The target is the Microcin J25-processing protein McjB C-terminal domain-containing protein from Sphingopyxis.

Target sequence: MFIPLRPGLYHRQLGADHIFFDLPADRYFLLPPKYVRTWERYLTDKASHSDLSRLRDWNLIARGNVEGRSTDLPPRTPTSSLFDTSFAGVSFASAAWTIWVQRRARGDLRRRGIYRIVQQLERDGLASLSCDDGVASDVTVAFRAGRRYVSAADQCLVRGIAMKRMLARRGCSALLVFGVTMPFSAHCWVQAGESVLTDPLDVICRYQPIFSV

Starting minibinder sequence: MRRIIKIIEFNGRIFIIVEDDDGRKYVKLADGEPLSEDLPNVVAYKDDDDDTLYFKADYSRRRR

Predicted complex (target, then binder):
């Protein structure tokens, strides 16, 4: 039986550093050196029963009811960004709509926190993983136009939640991806297949995914 | 006008939290290179009960 990480905990290794994203606590942490060897034995399927007991005591792996497995497929490596492409005509009305939906997402995030929002996004996810290029382009263009008018108060997380919800309502499956790098920084973006919708490609290439929904 | 707002030791490395004129916070190593200036805000701290280094990402591009 494979023992997964505890619910809401995600991991990425960057060089010698092990970074965890604790979604219920809404924070990241670096694994202290004293835990690294036990953790690396777990990652390579060489953990003893004693190692597993210690990992449970450290609250890194699930304690009970361990029957399911995470099917955390990594997002595809992005190769392009619709944010970088030129576009024809953008209406102020479209930009205003993206501002409005972001305000609603900000309020929702403030009231419920990131973990509840992610759980909702998982429940509301589309069965198909496809996203029509025209829909993705239209939404990208609208958000890009709106970004100029709200960048002073804008957050990548609020924007990402709003965009993912908007795409889902239009039948377009997209991932909200959380990425990390060292020395520590974190960013999130929206990705449909191999196309980034929220950021220039060169910005995203600096980050390694740790979690997506 | 970058200023140091916090210094944290972790695993033999010294992390420095810096705030720039725009109120953005980022992390650098004391003897290392910082990341790009366009990164979102990040706050770092150590738990007082263990040696775990925690980071809280603000995801904001500007600071109030």

Every structure and binding outcome here is a prediction from a computed model of the interface, not a measurement.

With F55H introduced, the binder's predicted affinity for the target falls sharply. Binder Phe55, on strand 5, makes a backbone hydrogen bond with target Tyr28 and rests its ring against target Leu30 and Phe184. The mutant cannot be placed reliably on the target. A smaller, more polar ring probably suits this hydrophobic patch poorly.

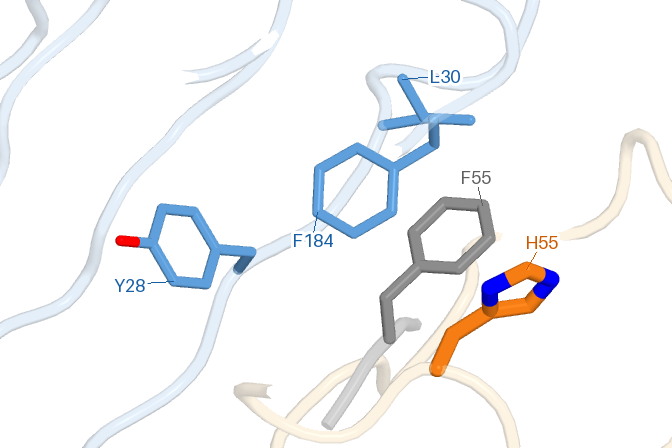
F55H, with the old side chain in gray, the new one in orange, and target Tyr28, Leu30 and Phe184 in blue. Here and below, any dashes link polar atoms that lie close in one sampled model; the text follows the consensus of the predictions, so the two can differ.

For predicted binding, F10H is harmful. Phe10, on binder strand 1, covers target Leu30, Pro32 and Pro33, whereas the histidine mutant has no dependable bound structure. Those target side chains offer no hydrogen-bonding partner to a polar ring, which may explain the preference for phenylalanine.

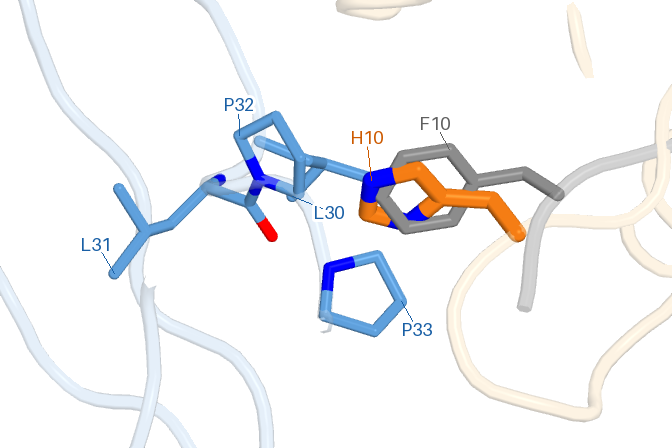
F10H beside target Leu30, Leu31, Pro32 and Pro33.

What F55W produces is much weaker computed binding. Tryptophan is aromatic like the phenylalanine that meets target Leu30 and Phe184, yet the mutant's placement is uncertain. Aromatic character alone seems insufficient here, and the larger ring may not fit.

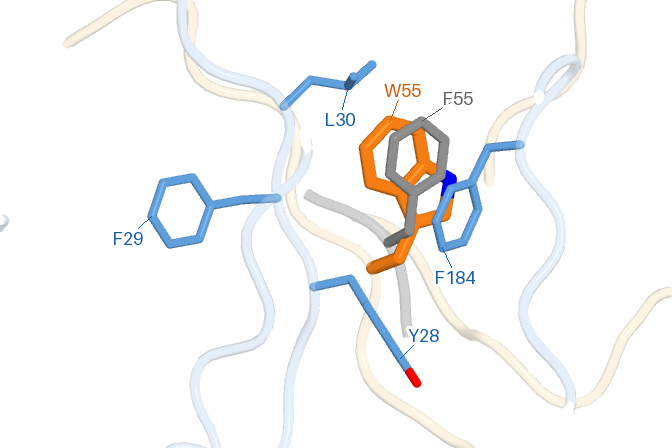
F55W with target Tyr28, Phe29, Leu30 and Phe184.

With L35A, modelled binding comes out stronger than for the baseline, which so far is the starting design. This binder loop position touches target Pro183 as either leucine or alanine. A methyl group appears to be enough, although the retained contact does not explain the gain. L35A is carried forward.

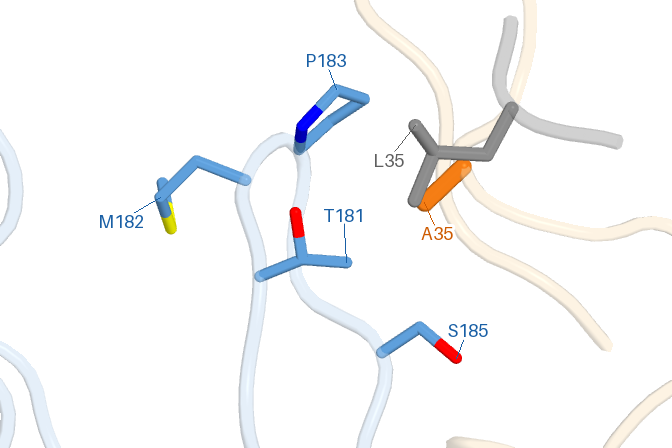
L35A near target Thr181, Met182, Pro183 and Ser185.

Against the target, D51V makes for a far worse predicted binder than the new baseline. Asp51, in a binder loop, only grazes target Pro32, and the valine mutant yields no trustworthy complex. So faint a contact does not account for the loss; aspartate may help shape the loop leading into strand 5.

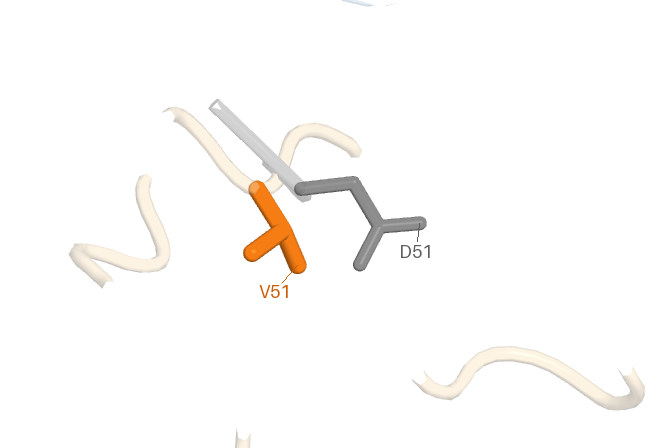
D51V, with no target residue near enough to be drawn.

With F55I introduced, predicted affinity drops steeply. Isoleucine puts a branched aliphatic group where a flat ring lay against target Leu30 and Phe184, and no reliable binding arrangement emerges. Hydrophobicity alone apparently cannot replace the shape of phenylalanine.

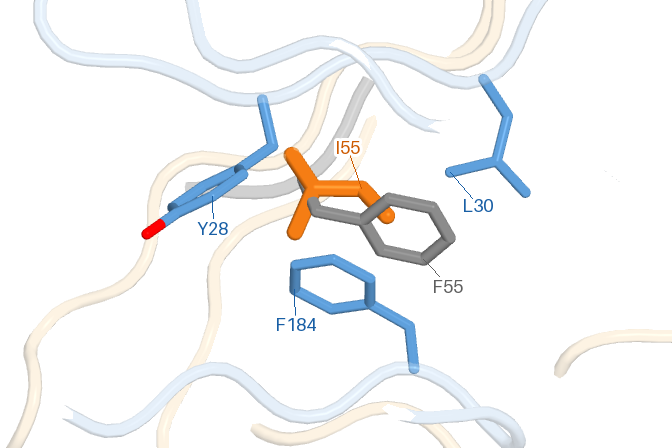
F55I alongside target Tyr28, Leu30 and Phe184.

For computed binding, R13P is very harmful. Arg13, on binder strand 2, forms a salt bridge with target Asp17; where the mutant would sit is unclear. Proline removes both the positive charge and a backbone NH, so the cost could come from the missing ion pair, a distorted strand or both.

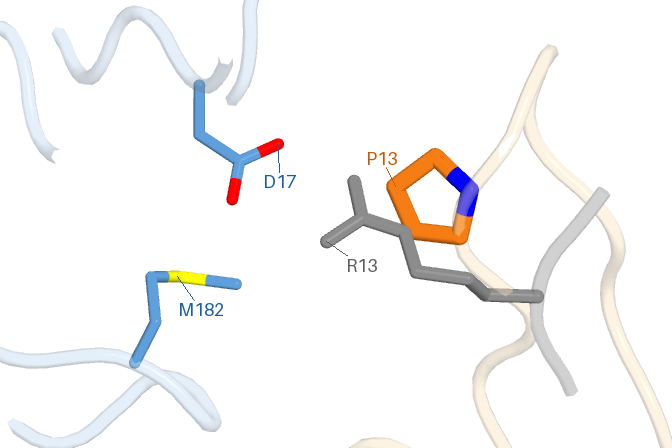
R13P with target Asp17 and Met182.

What V27Y produces is far weaker predicted binding. Val27, on binder strand 3, only brushes target Pro183 and Phe184. The tyrosine mutant has no well-defined position on the target, suggesting that a light contact need not mean there is room for a large ring.

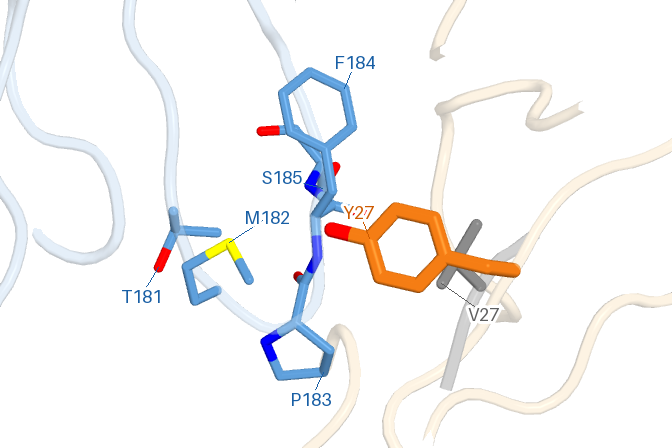
V27Y, laid onto the earlier design's pose, beside target residues Thr181 through Ser185.

With N11I, modelled binding comes out much weaker than for the baseline. Binder Asn11 lies against target Pro33 from the loop between strands 1 and 2, and the mutant gives no credible bound model. Asparagine tolerates turn conformations that β-branched isoleucine resists, so loop geometry is a plausible cause.

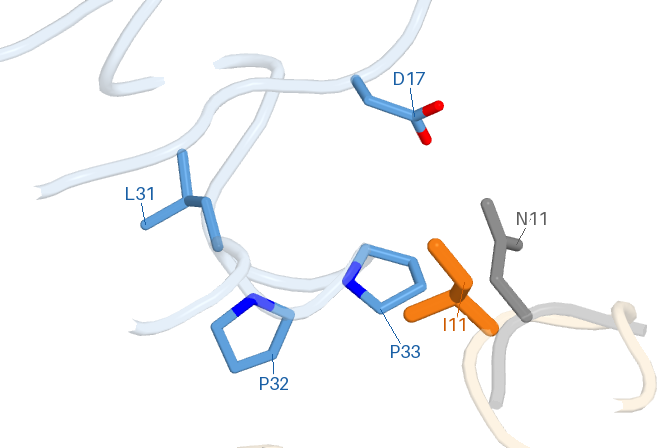
N11I near target Asp17, Leu31, Pro32 and Pro33.

Against the target, L39G makes for a better predicted binder. In the baseline, binder loop residue Leu39 leans on target Tyr207, while glycine keeps no persistent target contact. Elsewhere, binder Leu29 gains contact with target Pro183, and binder Tyr59 loses contact with target Ala186. Less bulk or more flexibility may let the surrounding region settle differently. L39G joins L35A in the baseline.

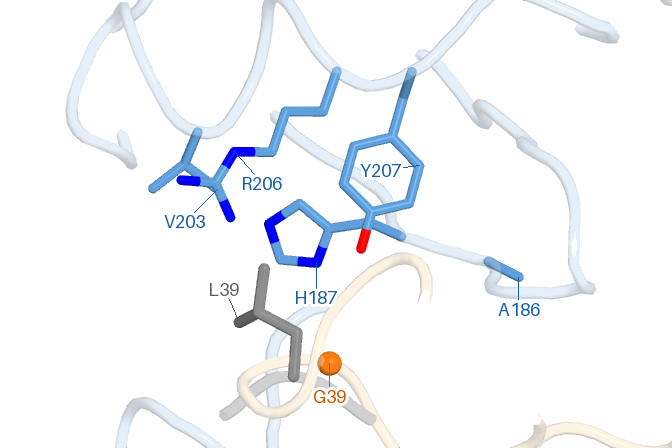
L39G with target Ala186, His187, Val203, Arg206 and Tyr207.

With F55I introduced into this updated baseline, predicted affinity again falls sharply. This time the contacts can be read: Ile55 keeps the backbone hydrogen bond with target Tyr28 and the contact with target Phe184, but no longer reaches target Leu30. That suggests strand pairing is not enough, and that the side chain must fit against both hydrophobic partners.

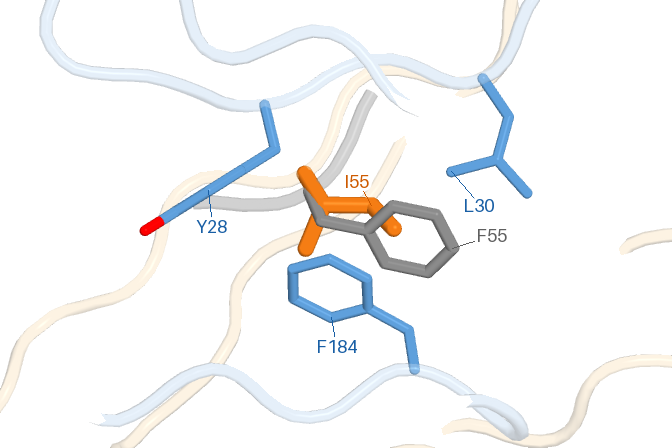
F55I shown with target Tyr28, Leu30 and Phe184.

For modelled binding, K46R is harmful. Neither lysine nor arginine at this position on binder strand 4 makes lasting contact with the target, and the charge is unchanged. The contacts leave this loss unexplained.

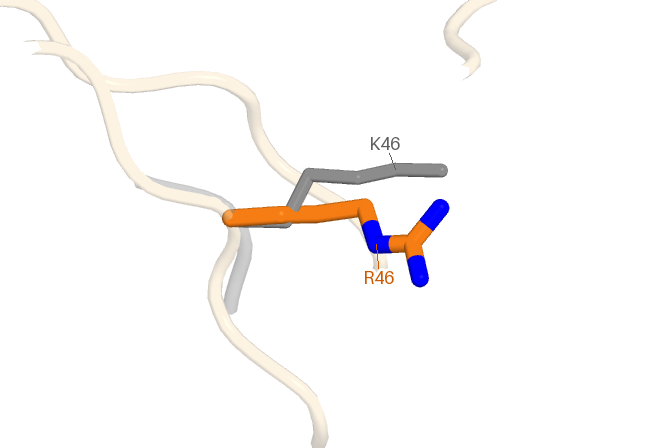
K46R, with no target residue within drawing range.

What E33T produces is tighter predicted binding. Glu33, in a binder loop, scarcely reaches target Pro183, whereas threonine sits against it. Binder Ala35 gives up its own contact with that proline, and binder Phe15 gains one with target Leu30. A short, uncharged side chain with a methyl group plausibly suits the proline ring better than a carboxylate does. E33T is added to the baseline.

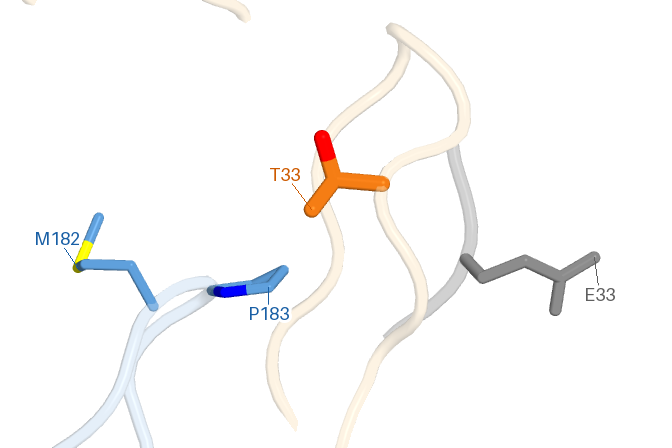
E33T beside target Met182 and Pro183, with the old binder laid onto the new pose.

With F15Y, computed binding comes out far weaker than for the baseline. Phe15, on binder strand 2, nestles against target Leu30 and Met182, but tyrosine only skims them. Binder Asn11 leaves target Pro33 to touch target Ala16, hydrogen bonding to its backbone and to target Asp17. Binder Thr33 and Pro40 also lose contact with target Pro183 and Ala186, respectively. The added hydroxyl probably fits this nonpolar site badly, and the new hydrogen bonds do not appear to compensate.

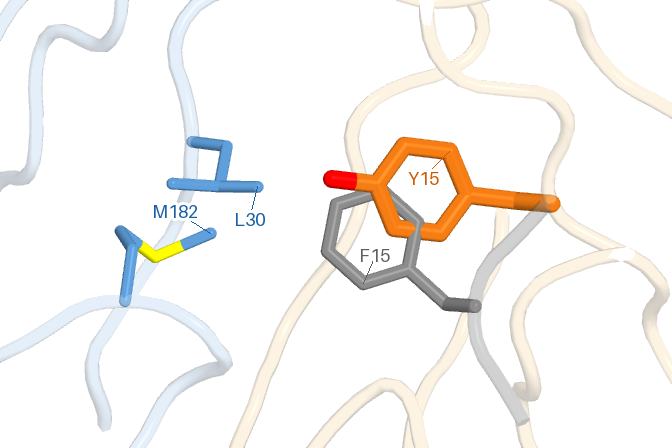
F15Y with target Leu30 and Met182.

Against the target, F55R makes for a much worse predicted binder. The ring spanning target Leu30 and Phe184 gives way to a long, charged side chain, and the complex can no longer be modelled with confidence. Burying a charge there is likely costly, and arginine, like the other replacements, lacks the shape of phenylalanine.

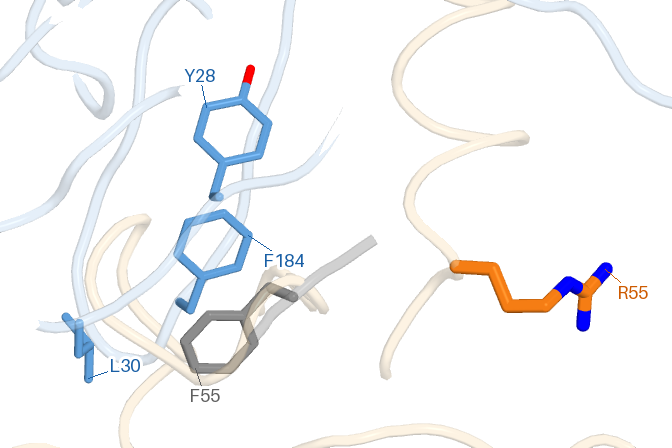
F55R, laid onto the earlier design's pose, with target Tyr28, Leu30 and Phe184.

With Y59W introduced, predicted affinity holds roughly steady. Binder loop residue Tyr59 hydrogen bonds to target Tyr28, pairs its backbone with that of target Cys156, and sits among target Cys156, Leu157, Phe178, Ala186, His187 and Cys188. Tryptophan loses those hydrogen bonds and the Ala186 and His187 contacts, but keeps the remaining packing, rests against Tyr28 and hydrogen bonds to target Asp26.

Elsewhere, binder Ser36 gains a hydrogen bond to target Tyr207 and binder Asp38 meets target Val203, while binder Pro40 leaves target Ala186 and binder Arg61 loses its backbone hydrogen bond with target Asp154. Gains and losses seem to cancel, and the baseline keeps Tyr59.

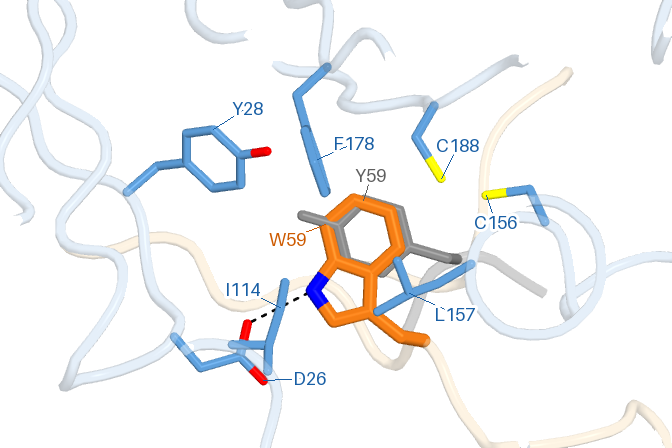
Y59W among target Asp26, Tyr28, Cys156, Leu157, Phe178 and Cys188.

The best design overall carries E33T, L35A and L39G. It is predicted to bind far better than the starting design, and its interface is modelled with confidence.

Final sequence: MRRIIKIIEFNGRIFIIVEDDDGRKYVKLADGTPASEDGPNVVAYKDDDDDTLYFKADYSRRRR

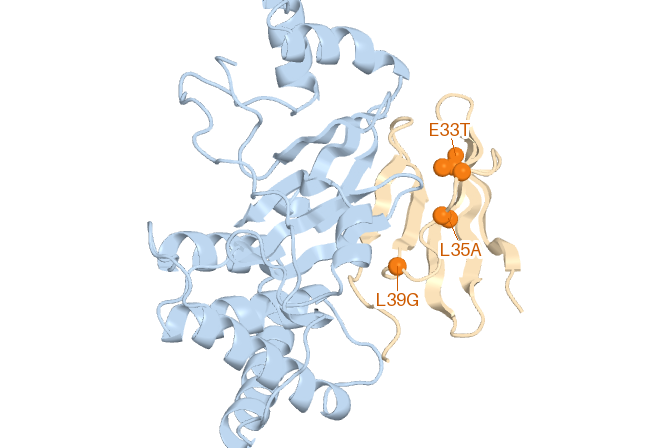
The whole final complex, with the target in pale blue, the binder in pale orange and the side chains that differ from the start as orange spheres.

The predictions favor a binder that pairs a strand with the target, through backbone hydrogen bonds from binder Leu53 and Phe55 to target Leu30 and Tyr28, and surrounds target Leu30 with nonpolar rings. Phenylalanine is preferred over histidine, tryptophan, isoleucine and arginine at binder position 55, over histidine at 10, and over tyrosine at 15. Position 59 accepts either tyrosine or tryptophan against target Leu157 and Phe178. Binder Arg13, Asp38 and Lys56 supply salt bridges to target Asp17, Arg206 and Asp26, respectively, though no mutant isolates the value of those charges.

The predicted gains come from smaller side chains in the binder loop near target Pro183: threonine at 33, alanine at 35 and glycine at 39. The models disfavor added polarity in the phenylalanine cluster, proline at binder position 13, tyrosine at 27, and β-branched hydrophobic replacements for loop residues Asn11 and Asp51. They also favor keeping binder Lys46, a reminder that a position with little target contact is not necessarily free to change.